# Fitting a nanobody to 3-oxoacyl-ACP reductase

Where two helices run out into loops, a protein surface mixes charged side chains, hydrophobic patches and exposed main chain. A binder covering such a site has to repay the cost of stripping water from every polar group it buries. That is the problem facing this 122-residue nanobody, whose target is 3-oxoacyl-ACP reductase from Pseudomonadota, an enzyme of fatty acid synthesis.

Target sequence: MQELSMNKQDCETAVITGAAGEIPAAIAKRFHDRNIRLLLSDISMEALTPLVESLGGEQSCYGMMQDVSKAEDAERLALKCQEIFGKVDYIVTAAGLYQHLPLGEIGVSEWRNSLAINLDGVFYTIQALRPLLSHRSSIVNLASLAGQRGSINHTPYATAKGGVLTLTRSLAQELSPLTRVNAVSPGLIDTRMMKSLDEIKRQNMIDSTPLQRLGRPDEVASVVDFLCSDAASYITGEAIQVNGGLYIN

Starting nanobody: QVQLQESGGGSVQAGGSLKLSCAASGRSISDLNMGWFRQAPGQDREFVATIHYNDGTLYADSVKGRFTISRDNAKNTGYLQMNSLKPEDTAVYYCAAVDAGGGLPLSSVEYWGQGTQVTVSS

Predicted structure:
Amino acid sequence: MQELSMNKQDCETAVITGAAGEIPAAIAKRFHDRNIRLLLSDISMEALTPLVESLGGEQSCYGMMQDVSKAEDAERLALKCQEIFGKVDYIVTAAGLYQHLPLGEIGVSEWRNSLAINLDGVFYTIQALRPLLSHRSSIVNLASLAGQRGSINHTPYATAKGGVLTLTRSLAQELSPLTRVNAVSPGLIDTRMMKSLDEIKRQNMIDSTPLQRLGRPDEVASVVDFLCSDAASYITGEAIQVNGGLYIN
Amino acid sequence: QVQLQESGGGSVQAGGSLKLSCAASGRSISDLNMGWFRQAPGQDREFVATIHYNDGTLYADSVKGRFTISRDNAKNTGYLQMNSLKPEDTAVYYCAAVDAGGGLPLSSVEYWGQGTQVTVSS
Repeated sequence: MQELSMNKQDCETAVITGAAGEIPAAIAKRFHDRNIRLLLSDISMEALTPLVESLGGEQSCYGMMQDVSKAEDAERLALKCQEIFGKVDYIVTAAGLYQHLPLGEIGVSEWRNSLAINLDGVFYTIQALRPLLSHRSSIVNLASLAGQRGSINHTPYATAKGGVLTLTRSLAQELSPLTRVNAVSPGLIDTRMMKSLDEIKRQNMIDSTPLQRLGRPDEVASVVDFLCSDAASYITGEAIQVNGGLYIN
Repeated sequence: QVQLQESGGGSVQAGGSLKLSCAASGRSISDLNMGWFRQAPGQDREFVATIHYNDGTLYADSVKGRFTISRDNAKNTGYLQMNSLKPEDTAVYYCAAVDAGGGLPLSSVEYWGQGTQVTVSS
């Protein structure tokens, strides 16, 4: 008879891609406060490492490099997840690339790169992790306001994020009843990206927002946390807009 | 409450094939996540492959493309087909299982088989 392995207790586990970004970092902090063990990925280990260390490191939070546009990197992420956790309760796909690209200036490589990161990467990550999904798992895809209504001079990004909404609906049906799949569509969130805009343009966006301000990264993170909780147990295939009323449909 | 019994080990020359079986009793394997681990002399036990309740599979990089994990729910048996065997594959192979709600990192395995020796000679 083989000697049985003794283990203390399996904790809940999560994978977050693009985790060095401001919104996904806020999600990671909320999950950490719930004692969820984390596997975080980002293309930049330099940006990711301080976050991993701040969240306890070692057994609480692991980090690794992932280029989400590469299916092979998603496969390595899944093998790491198998090694450290053996299951995944929550997947948050939050890697993205936002570029100003007027229609007449979009090259083929820029188009393909935007789709590869913003859409294909979501698919690769979920497909690679699928074997590890637990019985009460939840997937949250970061979409965008741009995916809901389009965005002038951001056609590749908006197209990809619209694709994420449809991917969410398809997987919600296919992965039921054991896995819920939802999206969050942030609007104008106070991040480094938004701070780089011309001040007049930024103020016009605020003026067009019923709540008369930018959202905070944590205001998106709280919705992701809700979707990964039992409070959302009857929600699947949904896209929650977190945009201060900028777009209502 | 679950017993696992491996079979199919043995000696083979490099390039050969073997098929390991893991017969389960006490519960249906449809309610389990199953896997294979191996231990070479002087080495730690290492992950080889898993098959999960949703029929999803994962393979260690060292065996990917050469090994195939499968199961037959009617026979309550898991399998590991090992092709293109190398001397580095020489090890004791252990069948592992956990309730489908749990994971299969080495530390969380609930049920182990006794192991079966695989020896690959050059």

All structures and effects on binding here are computed predictions, with nothing measured at the bench. Numbering runs sequentially along each chain rather than following an antibody scheme.

At the start, the binder's CDR2 lies against target Arg130 through Leu133 and reaches His135 and Leu178. CDR3 meets target Gln82, Phe85 and Gly86, and the binder's Phe47 and Leu58 also rest on Gln82. Each step mutates the best design so far, which I call the reference.

## 1. Pro105→Asn

Pro105, in the binder's CDR3, rests against target Phe85 and Gly86. Relative to the reference, Pro105→Asn is predicted to bind better, and it carries forward.

Asn105 stays against Phe85 and hydrogen-bonds to the backbone of target Glu83 and Ile84, while binder Leu104 gains a main-chain bond to Gly86. The last turn of a helix leaves carbonyls without partners, which probably suits an amide donor.

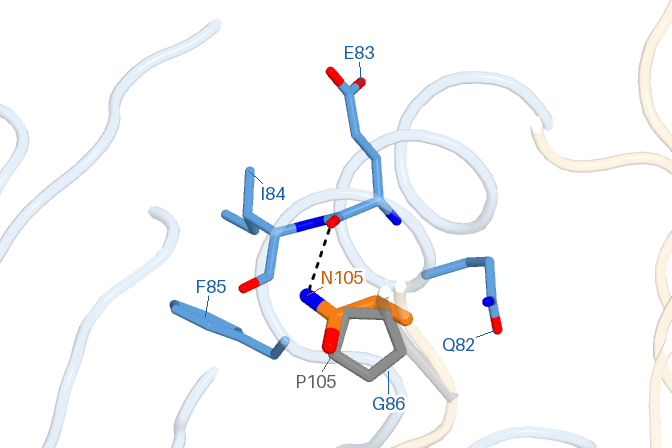
Pro105→Asn beside target Gln82 through Gly86, with the old side chain gray, the new one orange and target residues blue. In every panel, a dashed line is a polar contact in that particular model; the text counts only contacts that most of the models share.

## 2. His52→Arg

In CDR2, His52 leans on target Pro131 and hydrogen-bonds to its backbone. With arginine, the modelled hold is neither tighter nor looser, so the reference stands.

Arg52 still touches Pro131 but bonds instead to target Gln82 and the Gly86 backbone. This looks like an even exchange of polar partners.

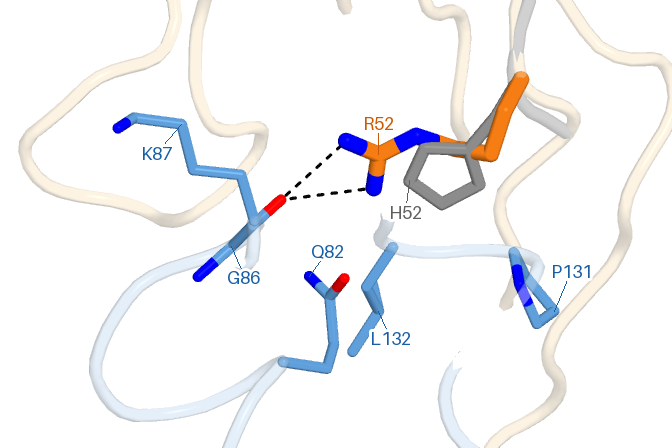
His52→Arg with target Gln82, Gly86 and Pro131.

## 3. Tyr53→Leu, Gly56→Leu and Leu104→Ser

In CDR2, Tyr53 lies against target His135 and Leu178 and bonds to the Leu133 backbone, while Gly56 grazes Arg130 and Pro131. In CDR3, the Leu104 main chain bonds to target Gln82 and Gly86. Together the mutations greatly weaken predicted affinity and are dropped.

The variant cannot be placed reliably on the target, so contacts offer no explanation and no single mutation can be blamed.

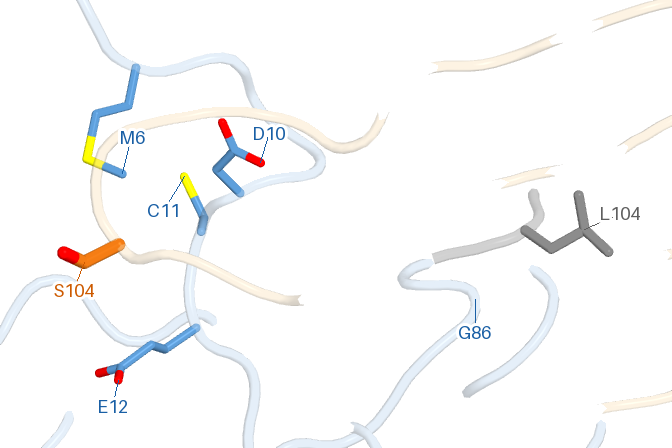
Leu104→Ser, with the variant laid onto the reference pose, near target Met6, Asp10, Cys11, Glu12 and Gly86.

## 4. Gly103→Gln

Gly103 of CDR3 skims target Phe85, Gly86 and Lys87. The glutamine variant is expected to bind far more weakly than the reference, and glycine stays.

No dependable binding geometry emerges. I suspect the loop lacks room for a large side chain here, or needs backbone angles that glycine adopts most easily.

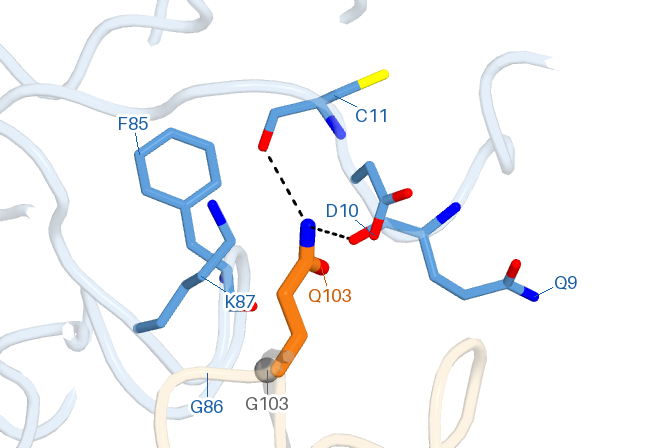
Gly103→Gln near target Gln9, Phe85, Gly86 and Lys87.

## 5. Asp55→Glu

Asp55 of CDR2 makes only glancing contact with target Arg130. With glutamate in place, the target is engaged about as well in the prediction, and the reference is unchanged.

Glu55 remains just as marginal to Arg130. Lengthening a peripheral acid while keeping its charge apparently matters little.

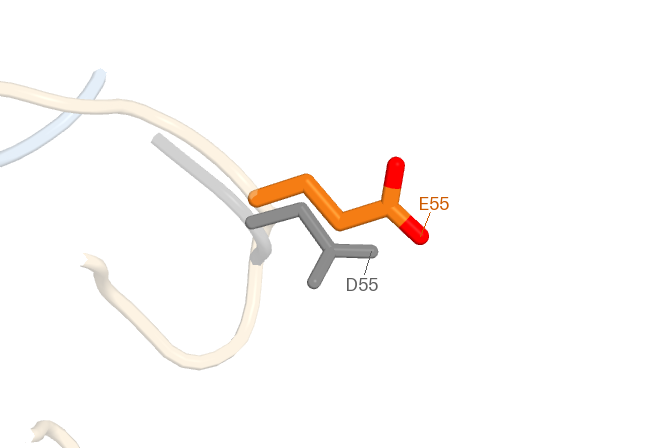
Asp55→Glu, with no target residue close enough to be drawn.

## 6. Asn54→Tyr

Asn54 of CDR2 hydrogen-bonds to the backbone of target Arg130. Tyrosine comes out looser than the reference in the computation and is not kept.

Tyr54 actually reaches more of the target, lying against Leu133 and Leu178 and bonding to Arg130, Thr179 and the Leu175 backbone. However, binder Tyr53 loses its Leu133 bond and its His135 contact. The new ring may cost its neighbour more than it contributes.

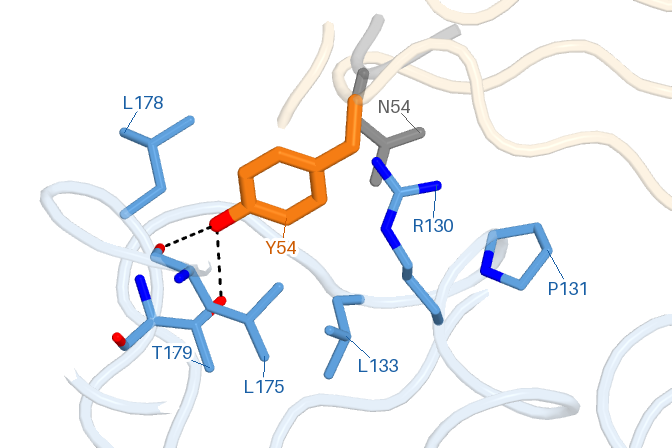
Asn54→Tyr among target Arg130, Leu133, Leu175, Leu178 and Thr179.

## 7. Asn105→Arg

The binder's Asn105 bonds to the backbone of target Glu83 and Ile84 and touches Phe85. Relative to the reference, arginine is predicted to bind far worse, so asparagine remains.

Arg105 bonds to the backbone of target Lys8, Ile84 and Phe85, but gives up Glu83 and comes close to target Arg37. Repulsion between the two positive charges plausibly outweighs the new bonds.

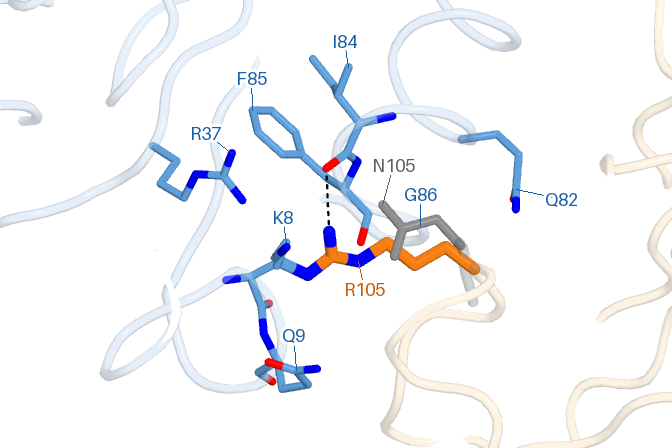
Asn105→Arg with target Lys8, Arg37, Ile84 and Phe85.

## 8. Gly101→Asp

Gly101 of CDR3 brushes target Lys87, Ser134 and His135. Aspartate leaves the computed hold about where it was and is not adopted.

Asp101 sits against His135 and hydrogen-bonds to it. The bond perhaps only repays the cost of partly desolvating a carboxylate.

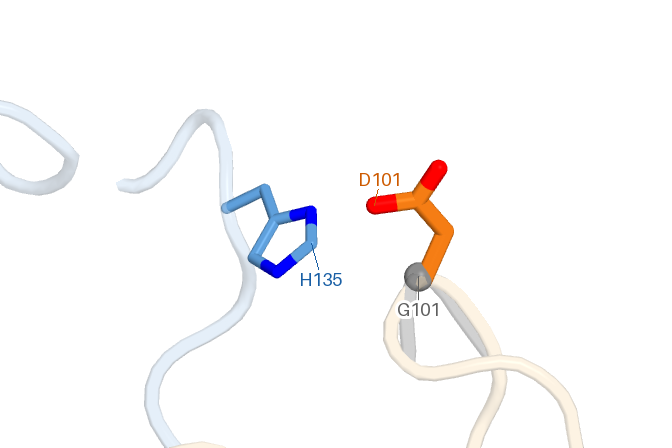
Gly101→Asp beside target His135.

## 9. Asp55→Arg, Tyr59→Gly and Ser108→Thr

These binder residues are all peripheral: CDR2's Asp55 and Tyr59 lie near target Arg130 and Leu79 respectively, and CDR3's Ser108 near Gln9 and Phe85. The combination sharply weakens predicted affinity and is discarded.

The Thr108 main chain bonds to Gln9, but Arg55 finds no stable partner and Gly59 stays marginal. Binder Tyr53 and Asn105 lose their bonds to target Leu133 and Glu83. Repulsion from Arg130 or a loosened CDR2 could be responsible, but the causes cannot be separated.

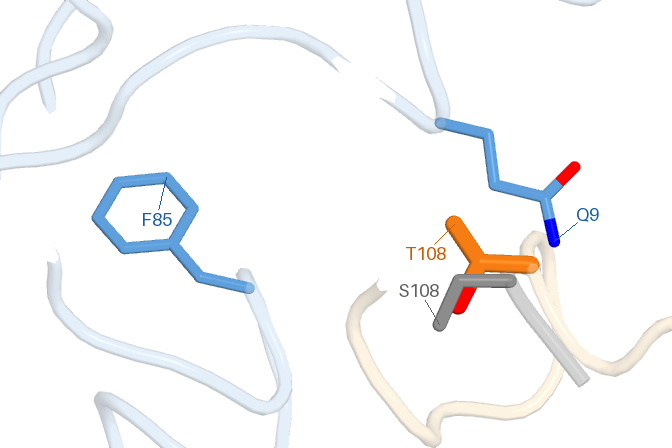
Ser108→Thr near target Gln9 and Phe85.

## 10. Leu104→Phe

Leu104 of CDR3 holds target Gln82 and Gly86 through its main chain. With phenylalanine in place, the target is predicted to be engaged better, and this becomes the reference.

Both bonds persist, and binder Asn105 gains contact with Gly86. The ring has no clear target partner, so the contacts explain little. It may help settle the loop.

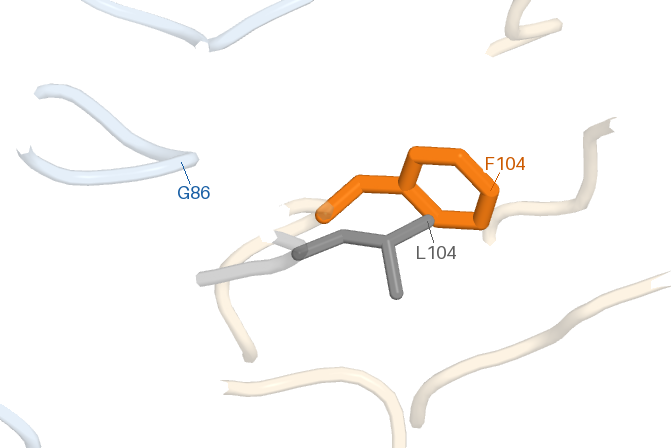
Leu104→Phe beside target Gly86.

## 11. Ser108→Gly

Ser108 of CDR3 lightly touches target Gln9 and Phe85. The glycine variant is expected to bind on par with the reference, which stays as it is.

Gly108 retains only a faint contact with Gln9, suggesting that the hydroxyl contributes little.

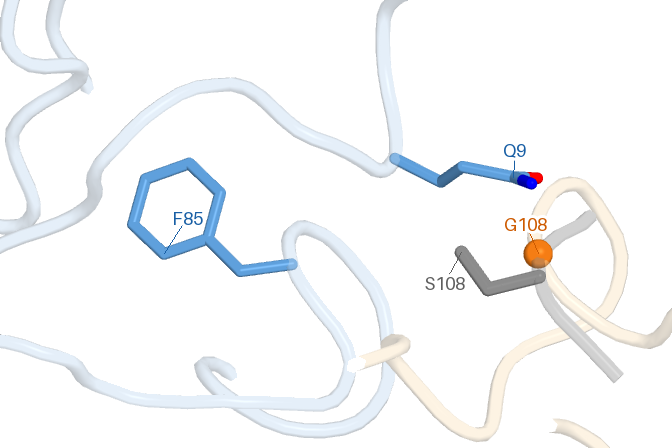
Ser108→Gly near target Gln9 and Phe85.

## 12. Gly103→Arg

The binder's Gly103 lies just within reach of target Phe85, Gly86 and Lys87. Arginine is modelled as far looser than the reference and is rejected.

As with glutamine, the complex has no trustworthy arrangement. Since neutral and charged replacements both fare badly, bulk or backbone geometry seems a likelier cause than charge alone.

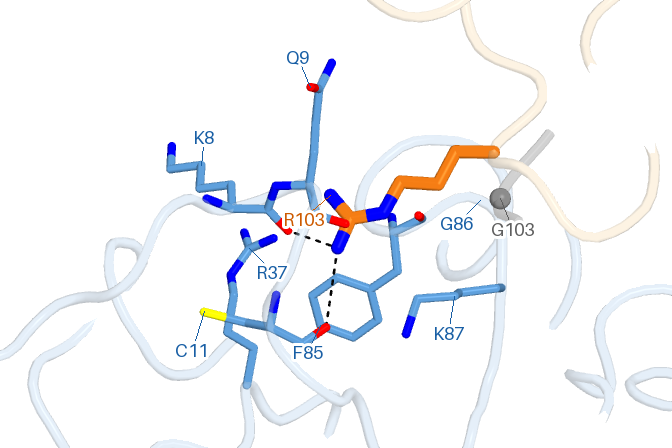
Gly103→Arg near target Lys8, Arg37, Phe85, Gly86 and Lys87.

## 13. Asn54→Glu, Ala100→Thr and Gly101→Tyr

In the current reference, binder Asn54 rests on target Arg130, bonding both to that residue's backbone and through its own. CDR3's Ala100 and Gly101 graze target His135, and Gly101 also Lys87 and Ser134. The trio is predicted to bind worse than the reference and is set aside.

Glu54 keeps only the bond from its own backbone, and binder His52 loses contact with target Leu132. Tyr101 settles against His135, while Thr100 hardly reaches it. Losing the asparagine is a plausible cause, consistent with step 6, though it is not isolated here.

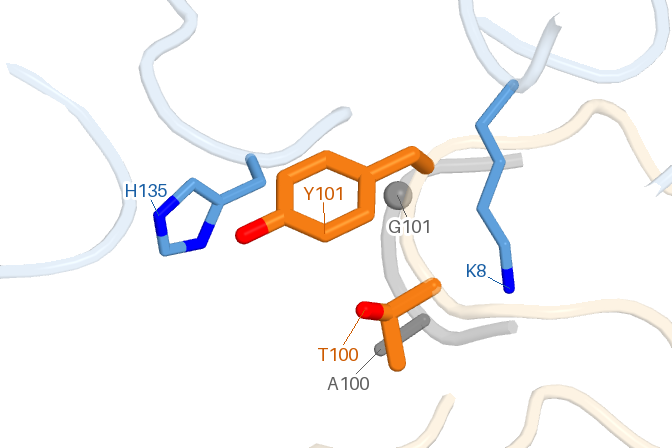
Gly101→Tyr and Ala100→Thr with target Lys8 and His135.

## 14. His52→Phe, Tyr53→Phe and Ser108→Gly

Binder His52 now lies on target Pro131 and Leu132 and bonds to the Leu133 backbone. Tyr53 meets target His135 and Leu178, and Ser108 skims Gln9 and Phe85. The mutations tighten the predicted hold, and all three enter the reference.

Both phenylalanines keep their predecessors' packing partners, although position 52 loses its hydrogen bond. Binder Asn54 gains a bond to the Pro131 backbone and loses its main-chain bond to Arg130. Less polar rings may be cheaper to bury here. Ser108→Gly was neutral alone, which points toward the aromatic pair without singling out either.

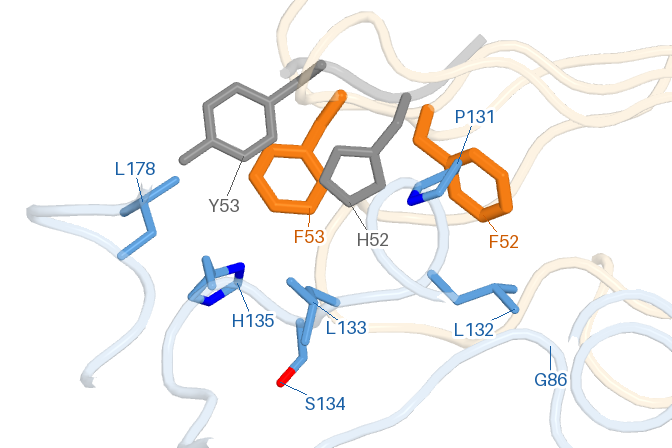
His52→Phe and Tyr53→Phe against target Pro131, Leu132, His135 and Leu178.

## 15. Asp55→Phe, Gly56→Asp and Ala100→Thr

Binder Asp55 and Gly56 sit at the fringe of target Arg130, with Gly56 also near Pro131, and Ala100 brushes target His135. This set greatly weakens computed affinity, and the reference stands.

Asp56 forms a salt bridge with Arg130 and Thr100 bonds to His135, while Phe55 has no lasting contact. Meanwhile binder Phe53 loses His135, and Asn54 its bond to Pro131. The gains at the rim may come at the price of unseating CDR2.

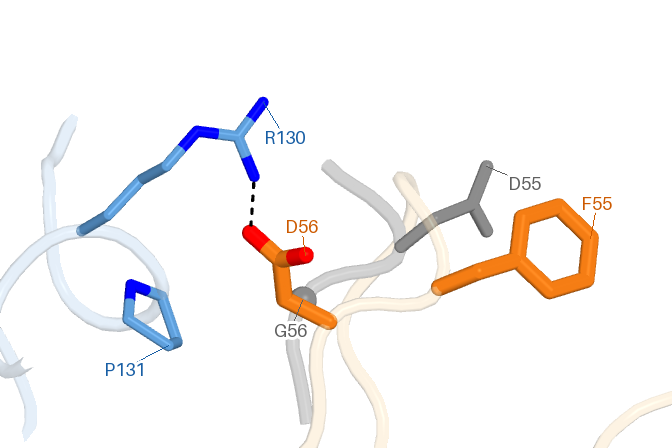
Gly56→Asp and Asp55→Phe beside target Arg130 and Pro131.

## 16. Phe53→Leu

Phe53 of CDR2 lies against target His135 and Leu178. The leucine variant is expected to bind far more weakly than the reference, so phenylalanine stays.

Leu53 loses Leu178 and scarcely reaches His135, and binder Asn54 loses its bond to target Pro131. Hydrophobicity alone seems insufficient without the reach and flat face of a ring.

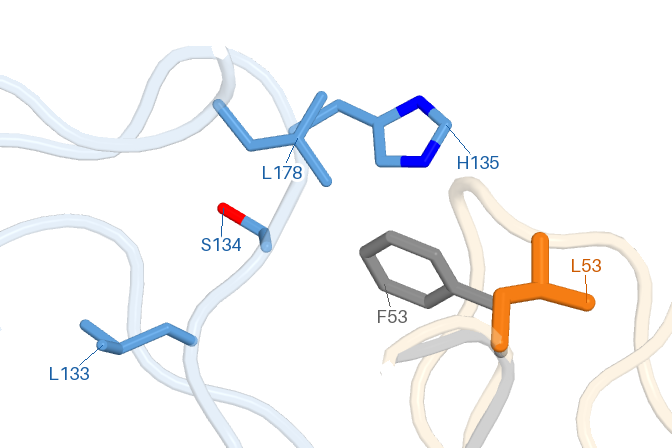
Phe53→Leu with target Leu133, Ser134, His135 and Leu178.

## What this target wants from a binder

The best design is that of step 14, carrying His52→Phe, Tyr53→Phe, Leu104→Phe, Pro105→Asn and Ser108→Gly. It is predicted to bind far better than the start, with a confidently modelled interface.

Final nanobody: QVQLQESGGGSVQAGGSLKLSCAASGRSISDLNMGWFRQAPGQDREFVATIFFNDGTLYADSVKGRFTISRDNAKNTGYLQMNSLKPEDTAVYYCAAVDAGGGFNLSGVEYWGQGTQVTVSS

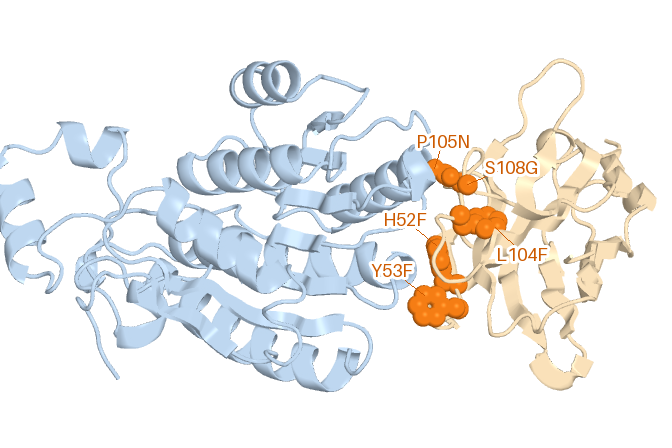
The final complex, with the target pale blue, the binder pale orange and side chains that differ from the start as orange spheres.

In CDR3, the predictions favor hydrogen bonds to the target's main chain. A small neutral amide at binder position 105 meets target Glu83 and Ile84, while the backbone of 104, preferably phenylalanine, holds Gln82 and Gly86. Position 103 is best left as glycine.

In CDR2, they favor aromatic rings at 52, against target Pro131 and Leu132, and at 53, against His135 and Leu178, followed by asparagine at 54. The binder's Phe47 and Leu58 cover target Gln82, and its Lys64 pairs with Glu75, though none of these was varied.

The predictions argue against large side chains at binder position 103, arginine at 105, leucine at 53 and tyrosine at 54. Peripheral positions 55, 101 and 108 tolerate modest changes, but extra contacts appear to be a poor trade whenever they disturb those of the central residues.